This site on a DUF6984 family protein from Adhaeribacter poses a mixed chemical problem. Acidic side chains lie close to arginines on its strands, beside a stretch of aromatic and aliphatic residues. A binder has to cover the nonpolar surface while placing its charges among neighbours of both signs.

Target sequence: MEKRQLKPEEIKLIEKLLHDKPEAKKLLPQLRTVQVEELPDGGMGSLRFAGSNSPERRLGKEIAAQIGHDVDKVPITVSLRIDNFGDLYELDFWKVNFSPIRQLPEFK

Starting minibinder, 75 residues: NYKVKFFKDEDGAAAEFEDENGNIFYVGIKYRDGEIRFYFFSPSFSSDEEETREFLEERGLSLDDVIEEFLELLQ

Predicted structure:
């Protein structure tokens, strides 16, 4: 599993998700340096964020969620979650019919 | 009465429900990190199990029955 930095379009998406969120102050500065791994979720493009090396690290809570549509009009949900230490954990995409996502959703 | 379509991949399943008036909502699950995550959409997104259960019950549907169908599909 290979780690990478966020792509520009992923950063823009997360910035929109964090708009007006109390967690933004801590998390926005991290977006340009944080590393992610692509999850094997059938072409959805979901991401796991690198974080604490603690064996206690686990999913904490969802802090933002939005819905959009792919170019084929099928809905896509986007969820942003933090770990129990308050750091980015997961960016989760669900296209409701499980077909591969063709284009990252845009939010109004 | 609802017209129901089921979808799945390796780690998740979802159902599309369409009523007689053409109103559509979705319920789905994903298996991740040894846990099931719930997804509900209509007209707003929610990942809360109790909200999903209540929404379905108001419409004469059982979340437990829907999950059972998903688990059968994922075998």
């Amino acid at each position: 599993m290979e780690k990478r930095q966020l792509k520009p379009e992923e950063i823009k998406l997360i910035e929109k998700l964090l708009h007006d969120k109390p967690e933004a102050k801590k998390l926005l500065p991290q977006l340009r340096t944080v590393q992610v791994e692509e999850l094997p979720d059938g072409g959805m493009g979901s991401l796991r964020f690198a974080g604490s090396n603690s064996p206690e690290r686990r999913l904490g809570k969802e802090i933002a969620a939005q819905i959009g549509h792919d170019v084929d009009k099928v809905p896509i949900t986007v969820s942003l979650r933090i770990d129990n230490f308050g750091d980015l954990y997961e960016l989760d995409f669900w296209k409701v019919n499980f077909s591969p996502i063709r284009q990252l959703p845009e939010f109004k | 009465n609802y017209k129901v379509k089921f979808f799945k991949d390796e780690d998740g399943a979802a159902a599309e429900f369409e009523d007689e008036n053409g109103n559509i909502f979705y319920v789905g699950i994903k298996y991740r990190d040894g846990e099931i995550r719930f997804y509900f959409f209509s007209p707003s997104f929610s990942s809360d199990e109790e909200e999903t259960r209540e929404f379905l019950e108001e419409r004469g549907l059982s979340l437990d029955d829907v999950i059972e169908e998903f688990l059968e599909l994922l075998q």

All structures and outcomes here come from structure prediction, and binding has not been measured. Each mutant is made from the incumbent, the best design so far, and compared with it. Changed residues always belong to the binder.

## Mutant 1: positions 14 and 45

A14->L + F45->Q enlarges a strand alanine lying against target W94 and F98, and replaces a loop phenylalanine resting on target A65 and T77. The result is a predicted loss. The mutant has no reliable placement on the target. Leucine may crowd the aromatics, or glutamine may cover the nonpolar surface poorly.

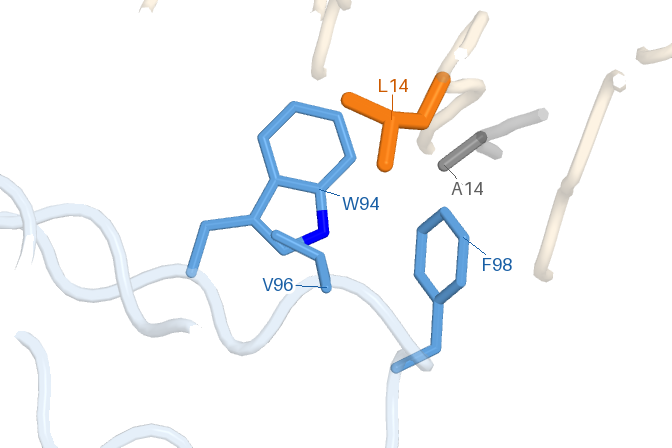
A14->L near target W94, V96 and F98, with the old side chain gray, the new one orange and target residues blue. Here and below, any dashes link polar atoms that lie close in one sampled model; some don't hold up in repeat predictions, and the text doesn't count them.

## Mutant 2: positions 13 and 33

In A13->P + D33->E, the strand alanine only grazes target F98, while the loop aspartate forms a salt bridge with target R48 and a hydrogen bond with target Y89. This mutant ranks far lower, and its binding mode is uncertain. Proline may disrupt the strand because it lacks a backbone NH, and the longer acid may also fit badly.

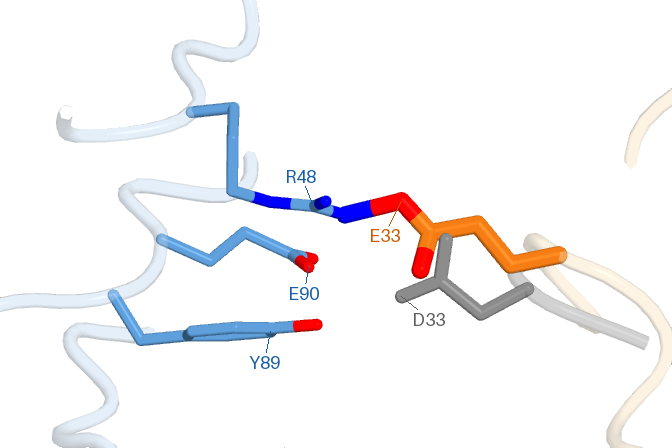
D33->E beside target R48, Y89 and E90.

## Mutant 3: positions 13 and 33

A13->V + D33->M puts valine at the edge of target F98 and removes the acid paired with target R48. It is predicted to diminish binding, and no dependable complex emerges. Valine usually suits strands, so the missing carboxylate is the likelier cause.

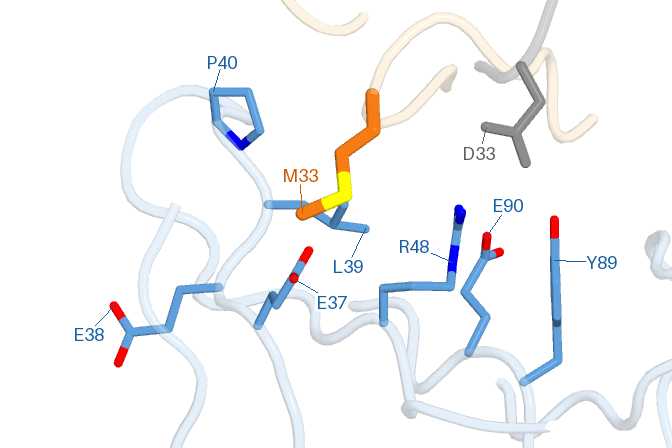
D33->M laid onto the incumbent's pose, near target L39, R48, Y89 and E90.

## Mutant 4: positions 7 and 32

F7->L + R32->Y replaces a phenylalanine touching target N97 and an arginine that lies against target L39 and forms salt bridges with target D41, E90 and D92. The mutant is inferior by the score, with no trustworthy docking geometry. Tyrosine cannot balance the acidic cluster, which plausibly outweighs any relief of repulsion from target R48 and R81. The leucine may contribute too.

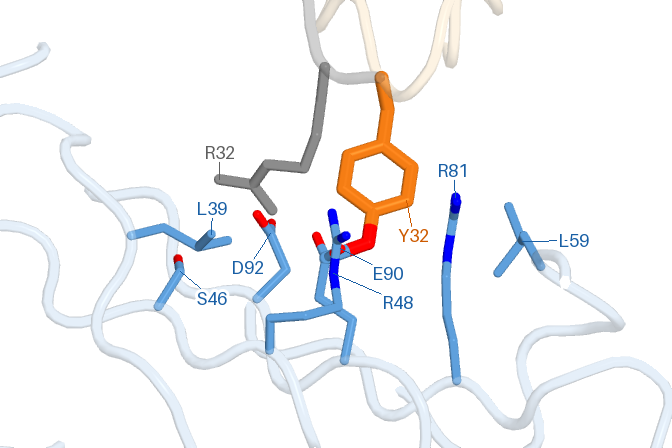
R32->Y among target L39, R48, R81, E90 and D92.

## Mutant 5: positions 7, 13 and 33

F7->Q + A13->M + D33->M alters, respectively, a contact with target N97, a glancing touch on target F98 and the salt bridge to target R48. It ranks lower, and the model cannot settle on an interface. Losing binder D33 is again a suspect, though its effect is not isolated.

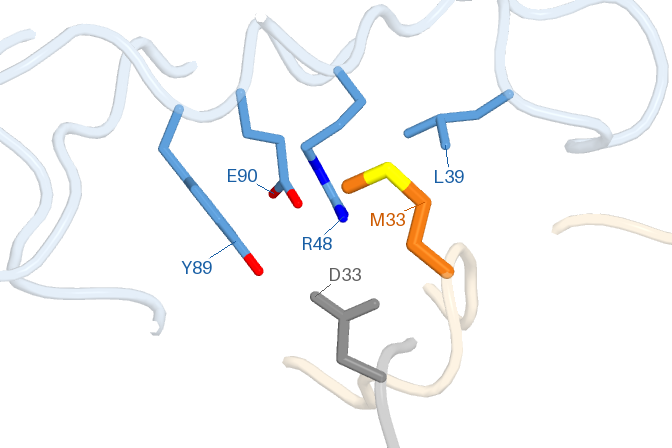
D33->M superimposed on the incumbent's pose, with target L39, R48, Y89 and E90.

## Mutant 6: positions 21 and 47

N21->D + S47->N changes two loop residues: the asparagine has no lasting target contact, and the serine hydrogen-bonds to target E62. Predicted binding is essentially unchanged, so the starting design remains the incumbent. Binder N47 keeps that bond and adds one to target S79, while binder D21 stays unengaged. The added bond may only repay the cost of displacing water.

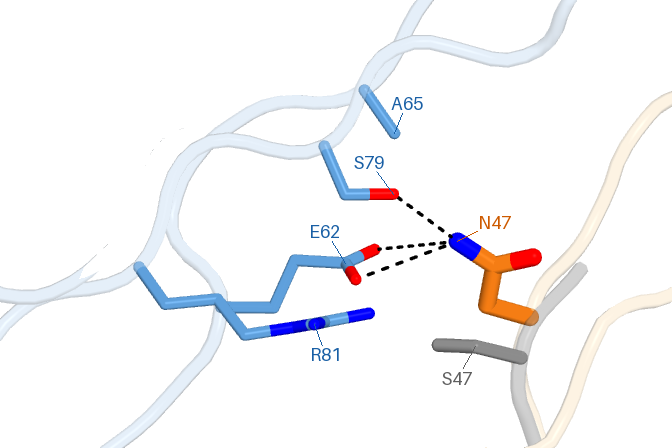
S47->N near target E62, A65, S79 and R81.

## Mutant 7: positions 9 and 45

D9->N + F45->Y neutralizes an aspartate lying against target F98 and adds a hydroxyl to the ring on target A65 and T77. The predicted gain is large, and this mutant becomes the incumbent.

Binder N9 still touches target F98 and now hydrogen-bonds to the backbone of target D41. Binder Y45 keeps the ring's contacts, reaches target I67 and hydrogen-bonds to target S79 and R81. Binder Y26 and F41 also gain contact with target W94. Tyrosine seems suited to this boundary between nonpolar and polar surface, and an amide probably suits the acidic loop better than a carboxylate does. Either change, or both, could account for the gain.

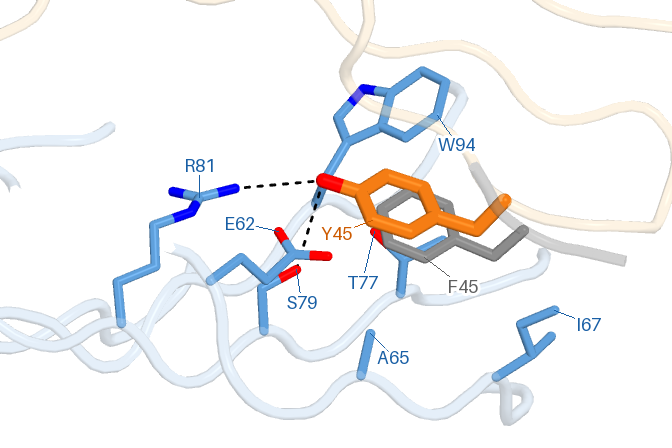
F45->Y with target A65, I67, T77, S79 and R81.

## Mutant 8: positions 43 and 45

P43->A + Y45->F replaces a loop proline that brushes target I67 and removes the hydroxyl bonded to target S79 and R81. A large predicted loss follows. Binder A43 still brushes target I67, and binder F45 lies against target A65, I67, T77 and W94 without the hydrogen bonds. This supports a role for the hydroxyl, although losing proline may also loosen the loop.

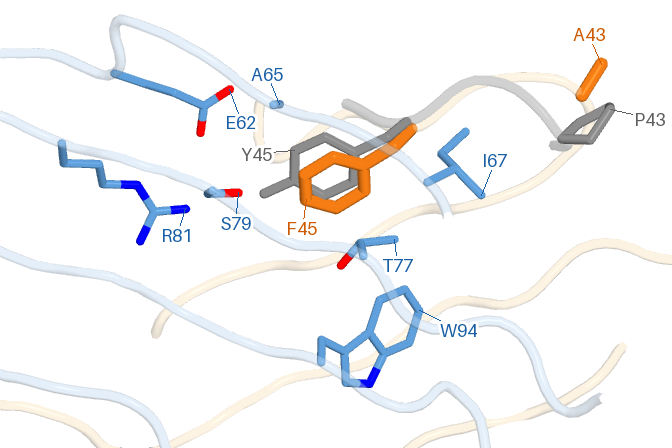
P43->A + Y45->F near target I67, T77, S79, R81 and W94.

## Mutant 9: positions 13 and 26

A13->F + Y26->M enlarges the alanine bordering target F98 and replaces a strand tyrosine resting on target W94 and V96. By the score, it is inferior. Both new residues keep the old contacts, but elsewhere binder K30 and R32 lose their salt bridges to target D41, and binder D11 comes close to that acid. This poorer charge pairing may outweigh a new hydrogen bond from binder N9 to the backbone of target F98.

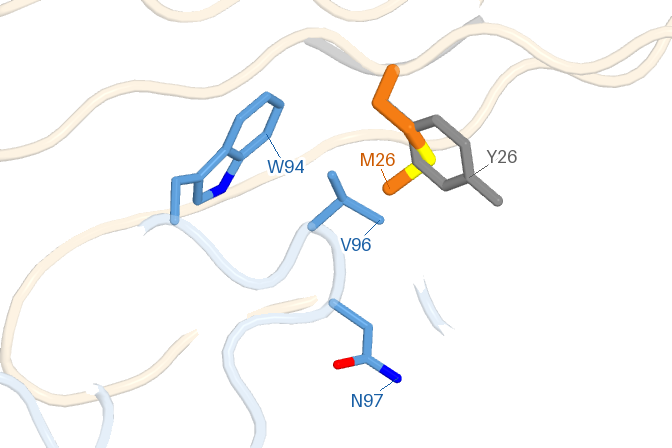
Y26->M beside target W94, V96 and N97.

## Mutant 10: positions 9 and 26

N9->F + Y26->Q exchanges the amide bonded to the backbone of target D41 for a ring, and the ring on target W94 and V96 for an amide. The pair is predicted to diminish binding sharply. Binder F9 meets target W94 and F98 but loses the backbone bond. Binder Q26 hydrogen-bonds to target W94 and the backbone of target V96, while binder F41 leaves target W94. The new contacts apparently fail to replace the old ones.

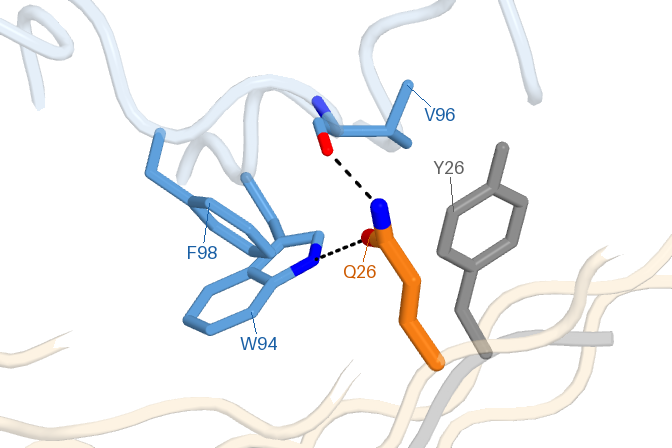
Y26->Q with target W94, V96 and F98.

## Mutant 11: positions 33 and 37

D33->N + R37->M neutralizes the aspartate paired with target R48 and a strand arginine that pairs with target E90, close to target R48 and R81. The mutant ranks far lower. Binder N33 has no persistent contact, and binder M37 only skims target R81. The lost salt bridges probably matter more than the repulsion that is removed.

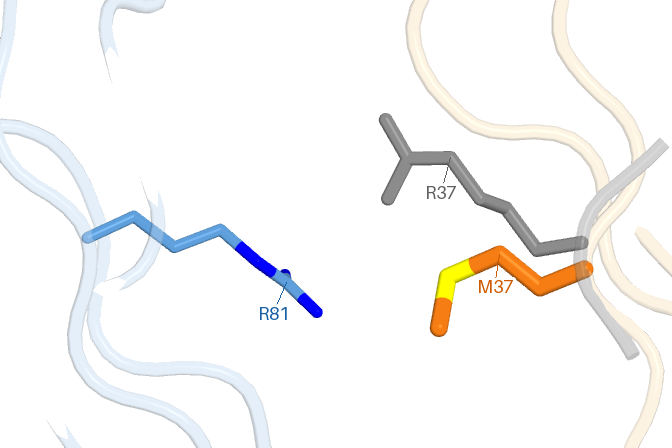
R37->M near target R81, with the old binder laid onto the new pose.

## Mutant 12: positions 11, 13 and 30

In D11->E + A13->L + K30->N, the aspartate lightly touches target P40 and D41, and the alanine grazes target F98. The strand lysine forms salt bridges with target D41 and D92, hydrogen-bonds to the backbone of target F93 and lies along target M44 and F98. The predicted loss is large, and no convincing complex is found. Asparagine is probably too short, as well as uncharged, to stand in for lysine, though the other changes may share the blame.

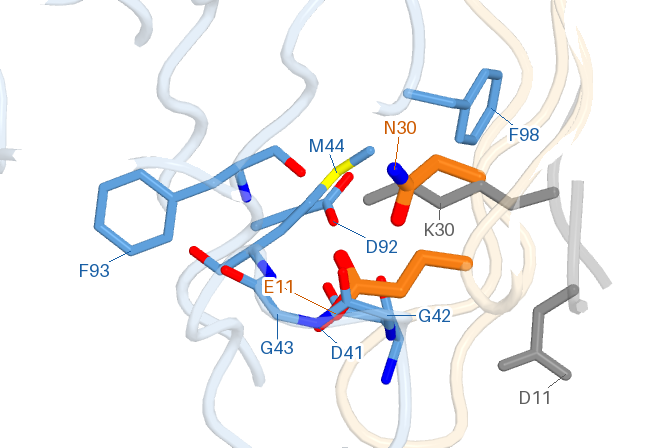
D11->E + K30->N laid onto the incumbent's pose, near target D41, M44, D92, F93 and F98.

## Mutant 13: positions 14, 16 and 41

A14->S + E16->R + F41->L changes three strand residues. The alanine touches target F98, the glutamate has no regular target partner, and the phenylalanine covers target I67, P75, W94 and V96. Together the changes are predicted to boost binding, and all are carried forward.

Binder S14 keeps its contact and adds a hydrogen bond to the backbone of target V96. Binder L41 sits against target I67, P75 and T77, while binder R16 stays unengaged. A small hydroxyl satisfying a backbone group is a plausible benefit, but leucine's fit or the shift in overall charge could also contribute.

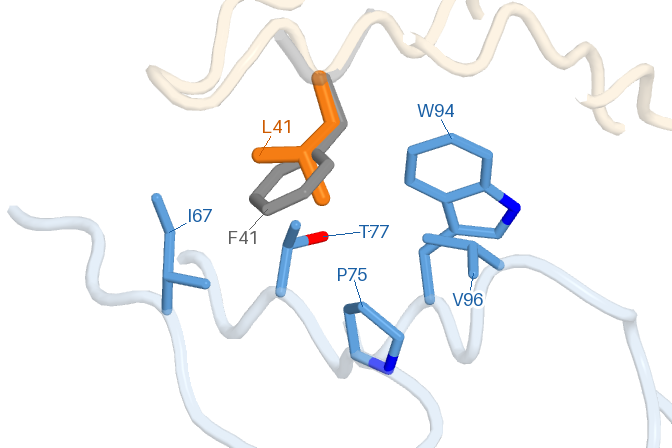
F41->L among target I67, P75, T77, W94 and V96.

## Mutant 14: positions 12 and 30

G12->A + K30->A adds a methyl to a glycine at the fringe of target F98 and truncates the lysine bridging target D41 and D92. The mutant is far inferior by the score. The binder shifts, with its A12 against target W94 and its A30 scarcely reaching that ring. Binder N9 loses its backbone bond, while binder R37 gains a salt bridge to target E62. As in mutant 12, the lysine looks like an anchor, although replacing glycine could also drive the shift.

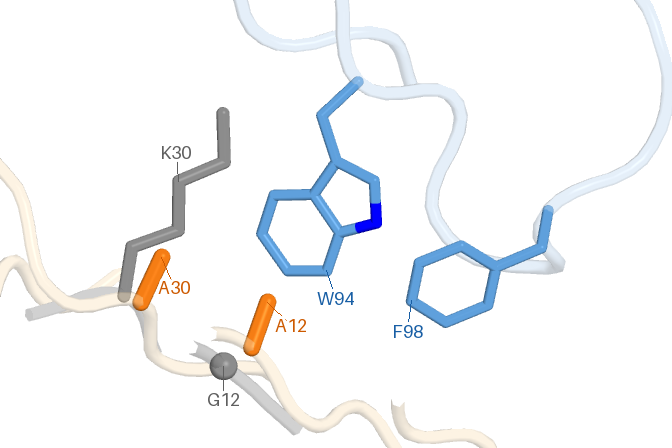
G12->A + K30->A near target W94 and F98, with the old binder laid onto the new pose.

## Mutant 15: positions 11 and 49

D11->I + E49->K replaces the loop acid that skims target P40 and D41, and reverses the charge of a helix residue with no stable target contact. It ranks higher and becomes the incumbent. Binder I11 rests against target D41, while binder K49 finds no regular partner. Removing an acid beside the acidic loop may help, as may making the whole binder less negative.

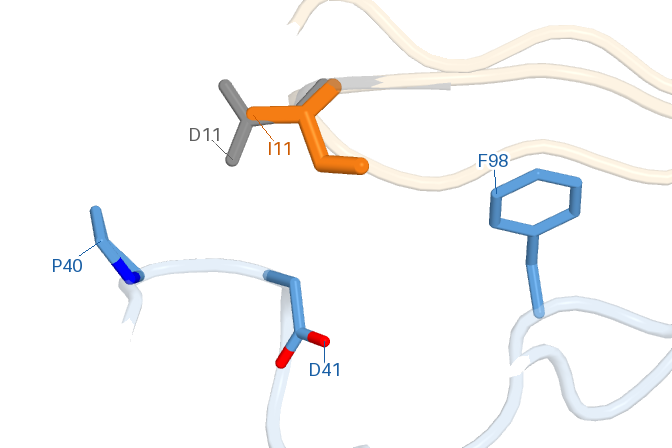
D11->I beside target P40, D41 and F98.

## Mutant 16: positions 11 and 40

I11->D + F40->L returns the residue lying on target D41 to aspartate and shrinks a strand phenylalanine that hardly reaches target W94. The two designs rank about level, and the incumbent stays. Both new residues make only marginal contact. Binder Y45 trades its hydrogen bond to target S79 for a simple contact, and binder S47 gains a bond to target R81. The tie suggests that isoleucine is not essential to the previous gain, unless the leucine compensates.

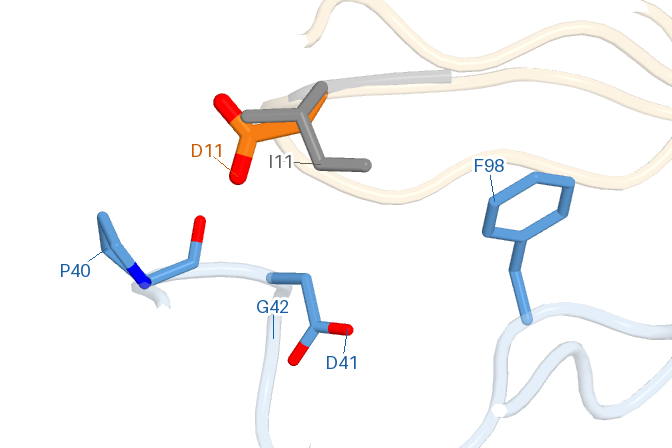
I11->D near target P40, D41, G42 and F98.

## What the target favors

The best design is mutant 15, which ranks far higher than the start and carries D9->N + D11->I + A14->S + E16->R + F41->L + F45->Y + E49->K.

Final sequence: NYKVKFFKNEIGASARFEDENGNIFYVGIKYRDGEIRFYFLSPSYSSDKEETREFLEERGLSLDDVIEEFLELLQ

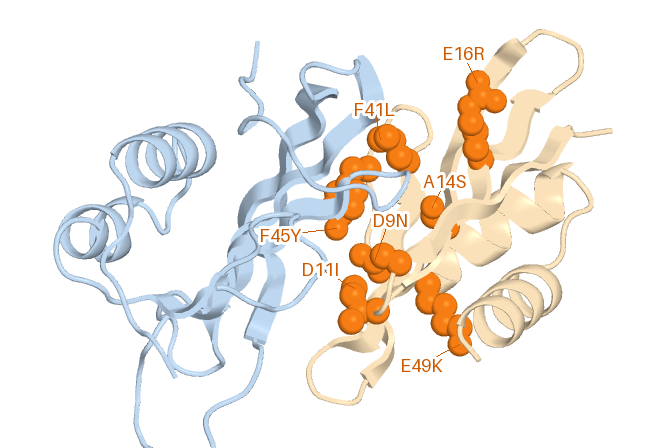
The final complex, with the target pale blue, the binder pale orange and side chains that differ from the start as orange spheres.

The predictions favor a core of matched charges. Long basic side chains at binder positions 30, 32 and 37 serve the acidic cluster of target D41, E90 and D92, while binder D33 pairs with target R48. Every mutant that alters one of these ranks lower, although each carries other changes too.

Around that core, they favor nonpolar cover combined with well-placed hydrogen bonds. Binder Y26 covers target P75, W94 and V96, and binder L41 covers target I67, P75 and T77. Tyrosine at binder position 45 offers both a ring and a hydroxyl for target S79 and R81. Small neutral polar residues, binder N9 and S14, reach the target's loop backbones. Binder Y39 touches target W94 and bonds to target D92, but is never varied. The evidence for binder I11, R16 and K49 individually is weak.

The predictions argue against neutralizing or shortening the charged core, putting proline in the strand at binder position 13, or giving up the binder's tyrosines at 26 and 45.